# Designing a minibinder against UPF0102 protein A3I58_02750

The target was UPF0102 protein A3I58_02750, from unclassified Candidatus Peregrinibacteria.

Target sequence: MDKIKIGKIGESHAEQFLSSQSYEIIAKNFYCRYGEIDLIAVDFLNSRELVFVEVKTRTGDEFGEPEESVHYKKRQHILKTALHFMNISMKKAPRSWRVDVIAVKLDSQNRLKEIRHLKNIFNGN

Starting binder: MLYDFPPAAGSSRGDQIVLSVLAQPGSSPRERRDRRRARRAFRAYRRSPTLATFRRLDRALIRIDD

The predicted pose of the binder on its target:
Amino acid sequence: MDKIKIGKIGESHAEQFLSSQSYEIIAKNFYCRYGEIDLIAVDFLNSRELVFVEVKTRTGDEFGEPEESVHYKKRQHILKTALHFMNISMKKAPRSWRVDVIAVKLDSQNRLKEIRHLKNIFNGN
Amino acid sequence: MLYDFPPAAGSSRGDQIVLSVLAQPGSSPRERRDRRRARRAFRAYRRSPTLATFRRLDRALIRIDD
């Protein structure tokens, strides 16, 4: 229960952060049989890449895996979901895309305490 | 709604994700066959990045269990 509410708050902060960085949000909470992706954006700031974003939200007291650590099985689900999105949404074959993590830390009042943007988390590993 | 993104110069970070998934050997004869098919589809896409080769790659990757 609280995790769903906290997750929605974190996604809102991540969306606002990306928009402030000249990213264009083109989809939110994309679901299909292969998995889910929290945010999908275009990086108009630097690369013009299509960016698939995982949002990880924690309060100060939560235990969890490091944000940069992603299990192999999670990688496969994200890949299949991203490919499905591109297949149904694009006029041309994609040339460049990536997966990012936005780590959101909230205080005890569920206000934004820290936000980190970890770009291209599946690069080389 | 269909999107039309401009092509990126030279490289694709998504290719690294595909490669990392395809690097694992299959644990069964069927899984090994599916991964070989996906590797062939990926190479075809890299040589000629069209919507048709992309959709073939997508279909091949979806067959990979796990």

All structures here were modelled, and every effect on binding was predicted from those models rather than measured.

## The N-terminal loop and helix 1

The first step swapped Leu2→Tyr and Tyr45→Asn in the binder, and predicted binding was weaker. Leu2, in the N-terminal loop, had rested against the target's Ser89 and Lys91, while Tyr45 in helix 2 had hydrogen-bonded to the backbone of its Pro94. The variant could not be placed reliably, and both swaps were dropped.

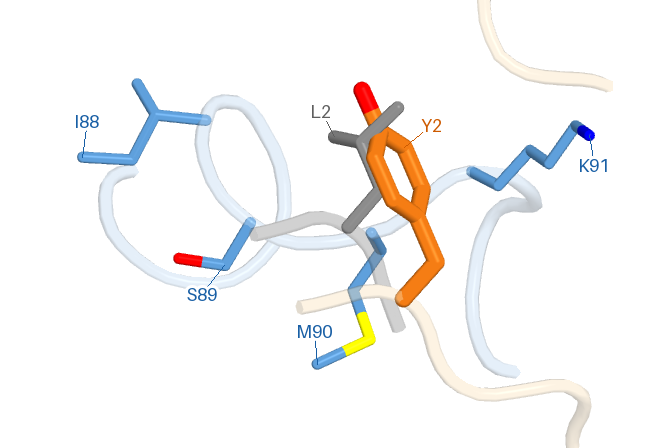
Leu2→Tyr near Ser89 and Lys91, with the old side chain in gray, the new one in orange and target residues in blue. The close-ups each come from a single predicted structure, whose polar contacts are dashed; the text goes by what most predictions agree on, which may be fewer bonds.

Leu2→Thr on its own left predicted binding about the same. The smaller, polar threonine still touched the target's Lys91 but no longer reached Ser89, suggesting that this contact mattered little. Leucine stayed.

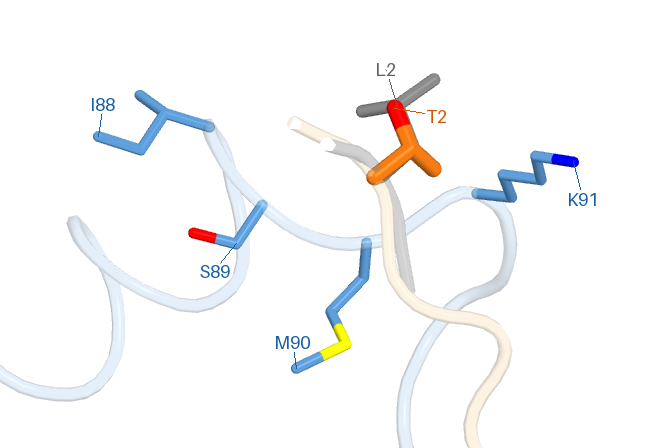
Leu2→Thr beside the target's Ser89 and Lys91.

With Ile17→Phe in helix 1, predicted binding was much stronger. Isoleucine had lain against the target's Leu79, Trp97, Val99 and Phe122. Phenylalanine kept the first three, traded Phe122 for Ile121, and also reached Arg75 and Ile78. Nearby, binder Val18 met the target's Trp97, while binder Gln16 and Ser20 engaged its Phe122. The larger, flat ring probably filled this mostly hydrophobic pocket more completely. This design became the running best.

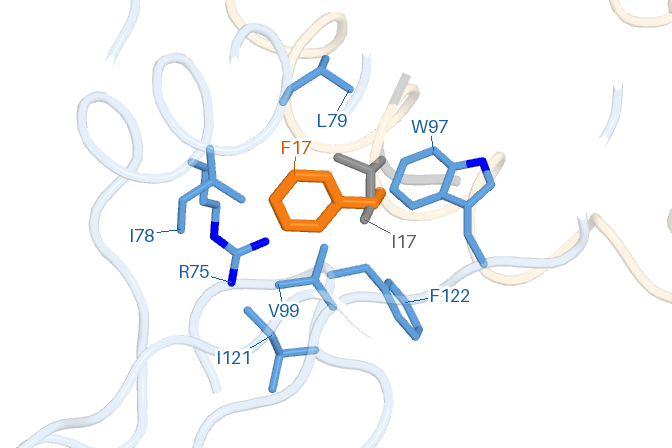
Ile17→Phe among the target's Arg75, Ile78, Leu79, Trp97, Val99, Ile121 and Phe122.

Phe5→Gln made no real difference to predicted binding. The loop's phenylalanine had leaned on the target's Arg95, whereas glutamine found no lasting partner, and the binder shifted position. The ring seemed dispensable, but the swap was not kept.

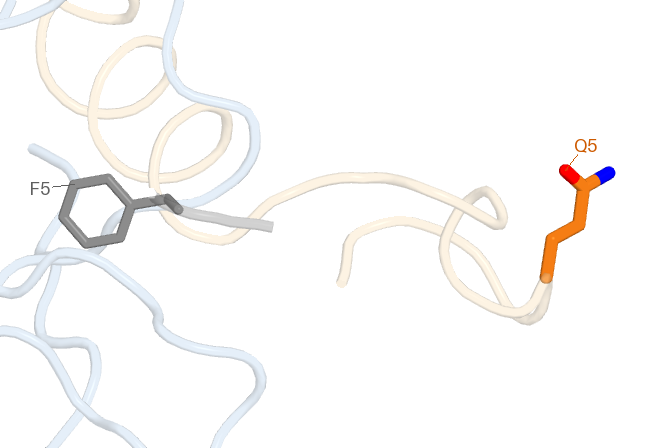
Phe5→Gln, with the old binder overlaid on the new pose and no target residue near enough to draw.

## Helix 1 and its neighbours

The next step combined Tyr3→Ser, Gln16→Gly, Phe17→His and Arg35→Glu, and predicted binding was far weaker. No dependable pose emerged. Previously, Tyr3 had made a backbone hydrogen bond with the target's Ser89, Gln16 had bonded to its Asn120, and Arg35 in helix 2 to its Tyr72 and Gln76. A polar histidine may have suited the pocket poorly, and glycine can loosen a helix, but no single swap could be blamed.

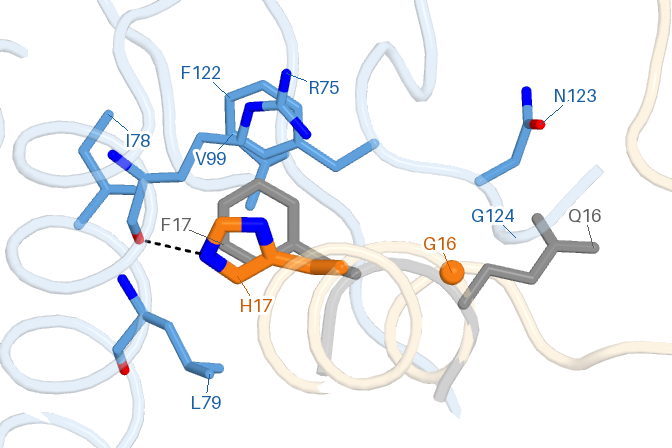
Phe17→His and Gln16→Gly near the target's Ile78, Leu79, Val99, Phe122 and Asn123.

Ala8→His, Phe17→Leu, Arg35→Gln and Phe54→Ala together also weakened predicted binding greatly, leaving the binder's placement uncertain. Ala8 had touched the target's Arg95, and Phe54 in helix 3 had covered its Leu83, Met86 and Asn87. Removing the rings at 17 and 54 plausibly stripped hydrophobic contact from two patches at once.

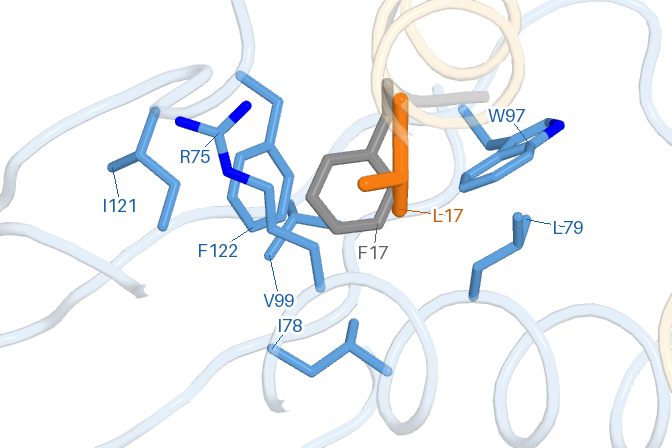
Phe17→Leu among the target's Ile78, Leu79, Trp97 and Val99.

For Phe17→Met with Ile62→Leu, predicted binding was weaker. Methionine reached most of the same pocket, with the target's Phe122 replacing Ile121, but the neighbouring contacts that had arrived with Phe17 disappeared. In helix 3, Leu62 kept the target's Tyr34 and added Lys80. A flexible chain may have filled the pocket less snugly than a ring, although the swaps were not separated. Neither was kept.

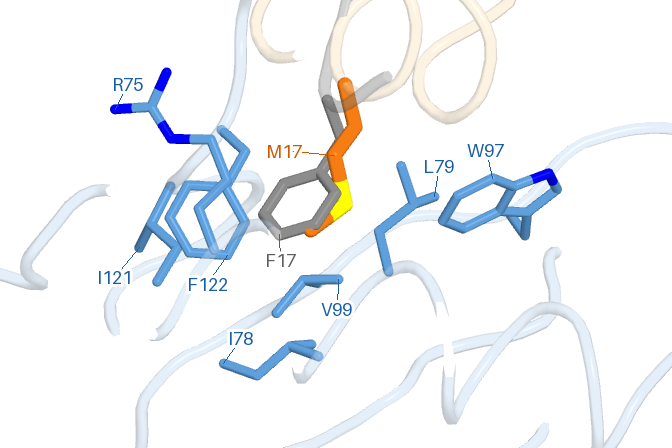
Phe17→Met among the target's Leu79, Trp97, Val99, Ile121 and Phe122.

Phe17→Arg, Val21→Leu, Phe54→Trp and Leu61→Met gave much weaker predicted binding and no trustworthy pose. Val21 had sat against the target's Arg75, Gln76 and Leu79, and Leu61 against its Leu79 and Leu83. Burying a positive charge at 17, close to the target's Arg75, was a likely cost, and the bulkier residues at 21 and 54 may have added crowding.

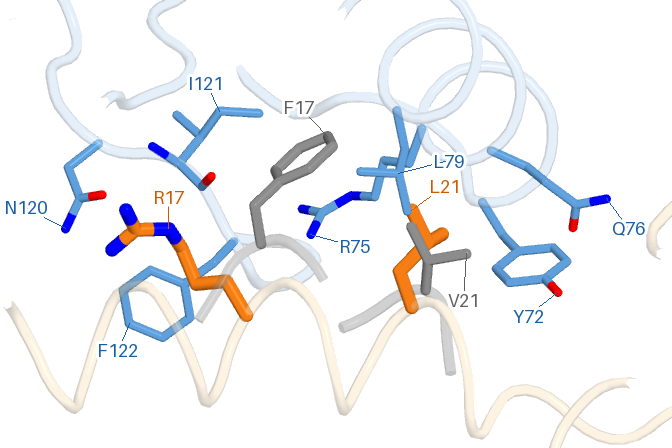
Phe17→Arg and Val21→Leu overlaid on the earlier pose, near the target's Tyr72, Arg75, Gln76 and Leu79.

After Val18→Ile and Gln24→Glu, predicted binding was stronger. The partners were unchanged: the target's Leu79 and Trp97 for position 18, and its Tyr72 for position 24, in the loop after helix 1. The contacts therefore did not explain the gain, though an extra methylene against hydrophobic neighbours or an acid near the target's Arg75 might have helped. Both swaps entered the running best.

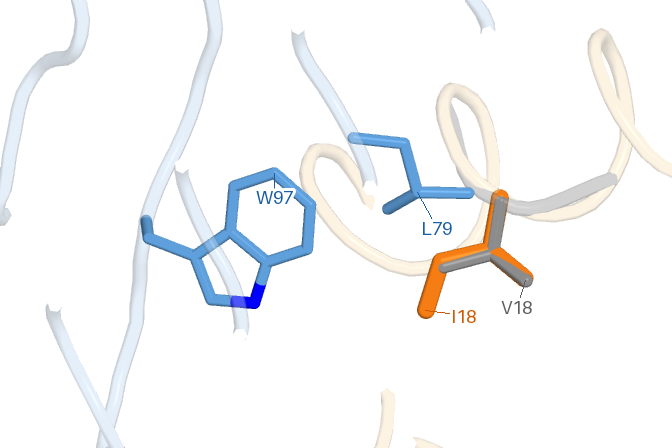
Val18→Ile beside the target's Leu79 and Trp97.

Gln16→Arg weakened predicted binding. Glutamine had hydrogen-bonded to the target's Asn120 and lain against Asn123, while arginine only grazed Asn123. The shorter, neutral amide apparently matched this polar edge better, and a new contact between binder Pro6 and target Arg95 did not compensate. Gln16 stayed.

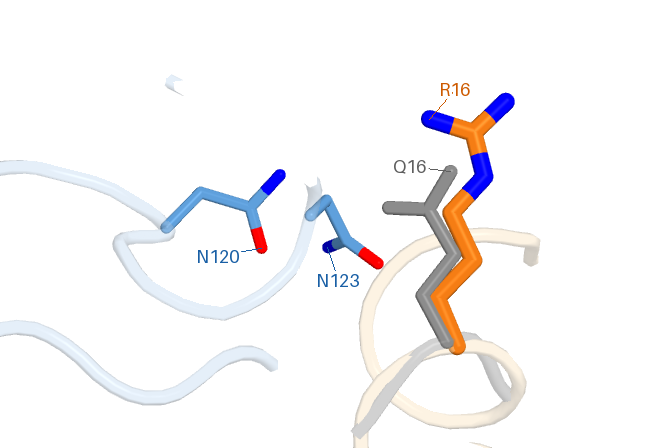
Gln16→Arg beside the target's Asn120 and Asn123.

Predicted binding was also weaker with Gly14→Ala. The backbone hydrogen bond to the target's Trp97 survived, the added methyl touched that residue, and a few contacts appeared elsewhere, including a salt bridge from binder Asp66 to target Lys80. These gains did not account for the outcome. Possibly the two backbones lay too close for a side chain to fit comfortably. Glycine was retained.

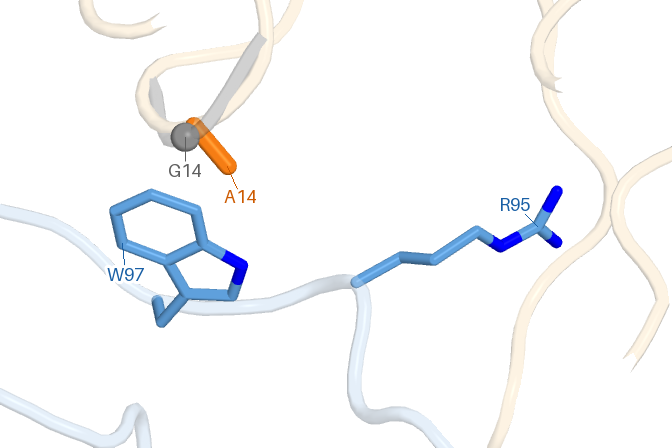
Gly14→Ala next to the target's Arg95 and Trp97.

## Helices 2 and 3 and the flanking loops

Arg35→Tyr, Asp58→Glu, Leu61→Val and Ile62→Val together made predicted binding stronger. Tyr35 preserved the hydrogen bonds to the target's Tyr72 and Gln76. Glu58 kept aspartate's contacts with the target's Leu83 and Asn87 and added a hydrogen bond to His84. Val61 still met the target's Leu79 and Leu83, and Val62 touched its Lys80 as well as Tyr34, although binder Ile18 lost touch with Leu79. Glutamate's longer reach was a plausible contributor, but was never isolated. All four swaps joined the running best.

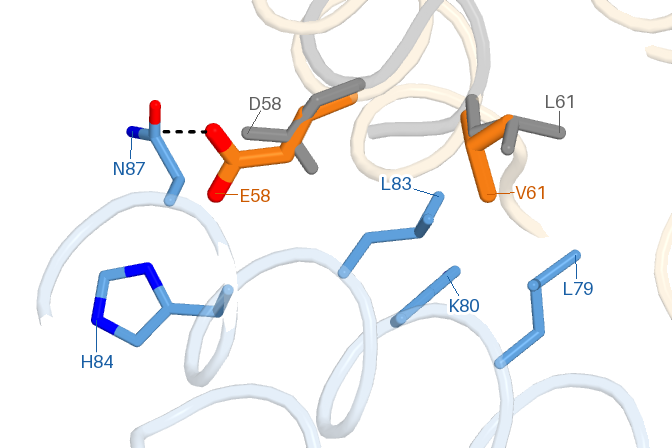
Asp58→Glu and Leu61→Val facing the target's Leu79, Lys80, Leu83, His84 and Asn87.

Asp4→Leu left predicted binding essentially unchanged and was not adopted. Neither the acid nor the hydrophobic side chain at this loop position held on to the target.

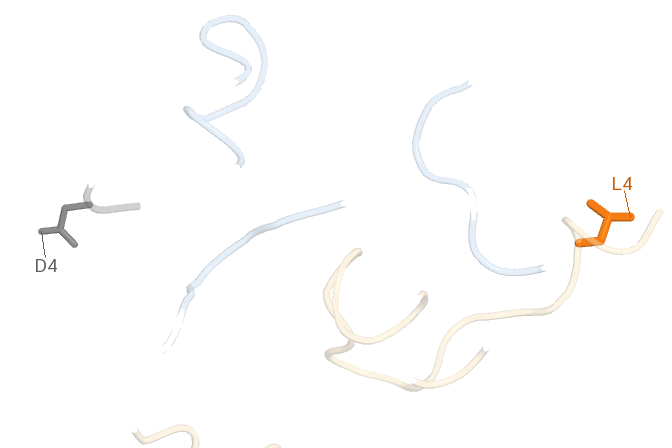
Asp4→Leu, with the old binder superimposed on the new pose and no target residue in range.

With Leu57→Tyr and Glu58→Arg, predicted binding became far weaker. Tyrosine made fuller contact with the target's Leu83, which leucine had only brushed. Arginine still lay against the target's Leu83 and Asn87 but lost the hydrogen bonds to His84 and Asn87. Replacing an acceptor with a positively charged donor probably suited this site badly, though the tyrosine's bulk could also have contributed.

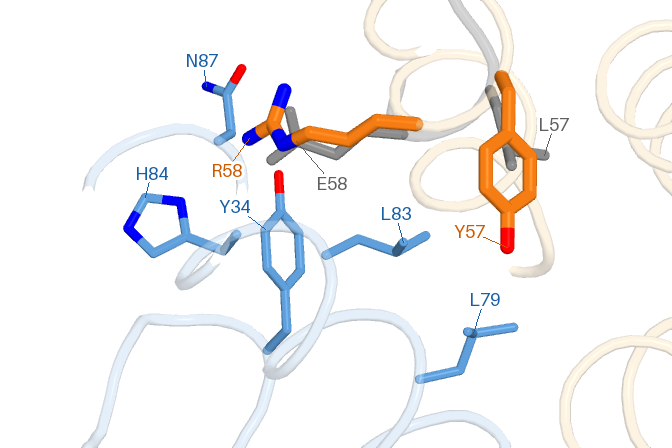
Glu58→Arg and Leu57→Tyr near the target's Leu83, His84 and Asn87.

Phe17→Leu, Glu24→Val, Phe54→Tyr and Asp66→Phe produced much weaker predicted binding. Leu17 fell short of the target's Ile78 and Val99, consistent with an underfilled pocket. Val24 still touched the target's Tyr72, and position 66 remained unengaged. Tyr54 kept its partners and added a hydrogen bond to the backbone of target Leu83, but binder Glu58 lost its bond to Asn87. The penalty could not be assigned to one swap.

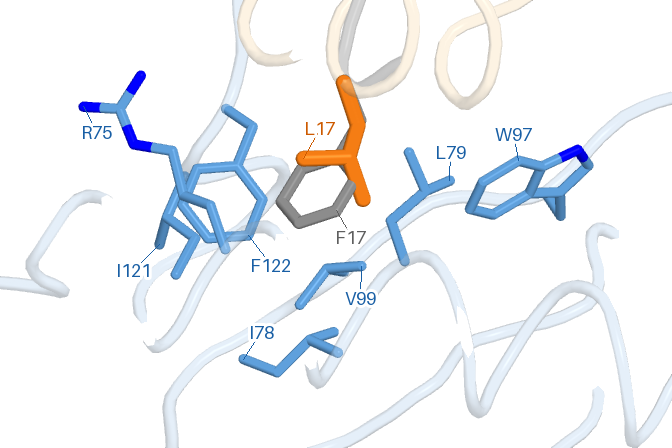
Phe17→Leu with the target's Ile78, Leu79, Trp97, Val99 and Phe122.

## Interface edges and the Phe54 patch

Predicted binding held steady with Phe5→Tyr. By this step Phe5 had no stable contact with the target, and the added hydroxyl supplied none, so the running best stood.

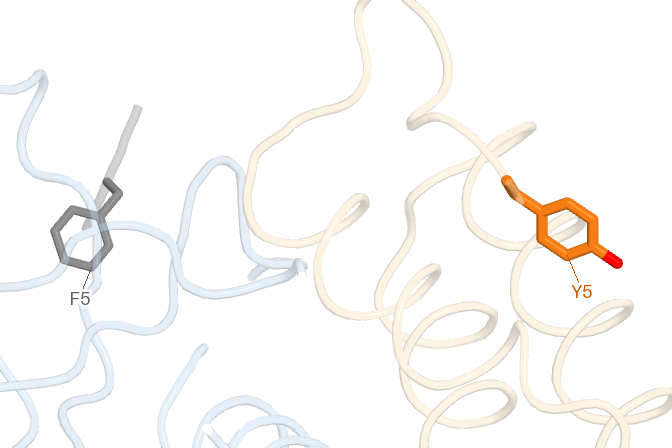
Phe5→Tyr, with the old binder laid over the new pose and no target residue close by.

The combination of Gly14→Glu, Phe54→His, Ile64→His and Asp66→Phe left predicted binding far weaker. Glu14 hydrogen-bonded to the target's Ser96 and Trp97 backbone, and His54 added contact with its Met90 and a bond to Asn87. However, position 64 lost its backbone bond to the target's Lys80, Phe66 merely skimmed Gln76, and binder Tyr35 and Arg55 lost their bonds to Gln76 and Asn87, respectively. Crowding at 14 and a polar ring on a largely hydrophobic patch may have outweighed the new contacts.

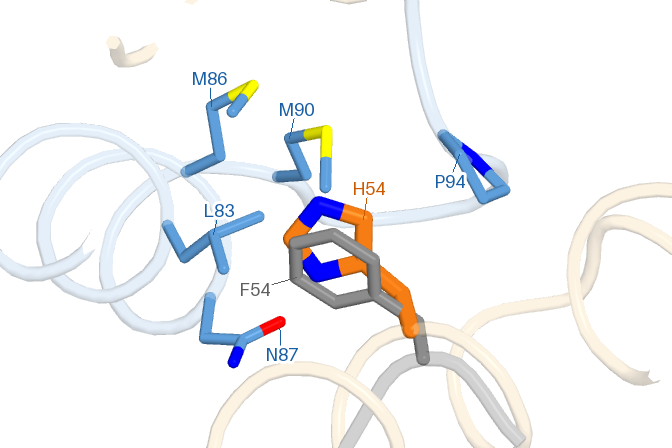
Phe54→His against the target's Leu83, Met86, Asn87, Met90 and Pro94.

Phe5→Leu, Ser11→Asp, Arg13→Pro and Tyr45→Phe had little net effect on predicted binding and were not carried forward. Positions 5 and 11 stayed unengaged. Pro13, near the start of helix 1 where proline is often tolerated, gave up the salt bridge to the target's Glu49 but still touched Arg98 and Asn120. Phe45 sat more firmly on the target's Pro94. Either the salt bridge mattered little or the other changes offset its loss.

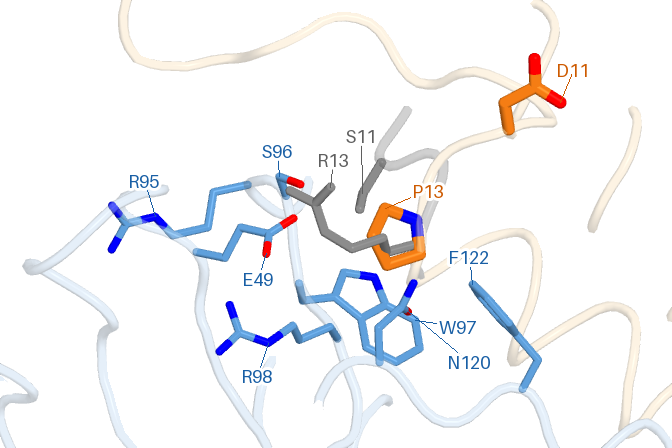
Arg13→Pro and Ser11→Asp near the target's Glu49, Arg98 and Asn120.

Asp4→Ser gave about the same predicted binding. Serine made only glancing contact with the target's Arg95, where aspartate had no regular partner, and the swap was not kept.

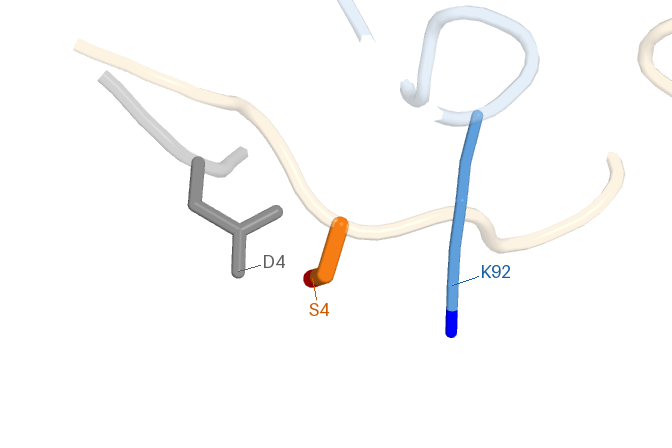
Asp4→Ser near the target's Lys92, with the old binder overlaid on the new pose.

## The interface as a whole

The best design overall carried Ile17→Phe, Val18→Ile, Gln24→Glu, Arg35→Tyr, Asp58→Glu, Leu61→Val and Ile62→Val. Its predicted binding was far stronger than the starting binder's, and its interface was modelled with confidence.

Final binder: MLYDFPPAAGSSRGDQFILSVLAEPGSSPRERRDYRRARRAFRAYRRSPTLATFRRLERAVVRIDD

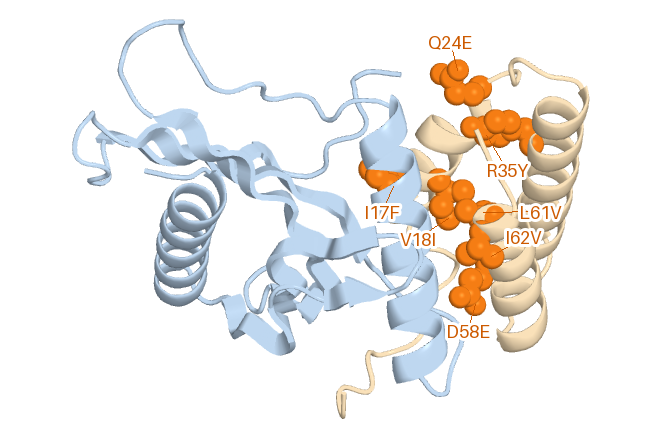
The final complex, with the target in pale blue, the binder in pale orange and the side chains that differ from the start as orange spheres.

The predictions most clearly favored phenylalanine at binder position 17, filling the pocket formed by the target's Arg75, Ile78, Leu79, Trp97, Val99 and Phe122. Isoleucine was much poorer there, and histidine, leucine, methionine and arginine appeared only in combinations with weaker predicted binding. Single swaps also supported glycine at 14, against the target's Trp97 backbone, and glutamine over arginine at 16.

Evidence for the remaining positions came from grouped swaps. The predictions favored aliphatic side chains at 18, 21, 61 and 62, and phenylalanine at 54 over the target's Leu83 and Met86. Among polar contacts, they favored glutamate at 58 facing the target's His84 and Asn87, glutamate at 24 beside its Tyr72, and a hydrogen-bonding residue such as tyrosine at 35 for its Tyr72 and Gln76. Single swaps at loop positions 2, 4 and 5 offered no gain. The changes to avoid, on these predictions, were a smaller or polar residue at 17, a side chain at 14, loss of the phenylalanine at 54, and arginine at 16 or 58.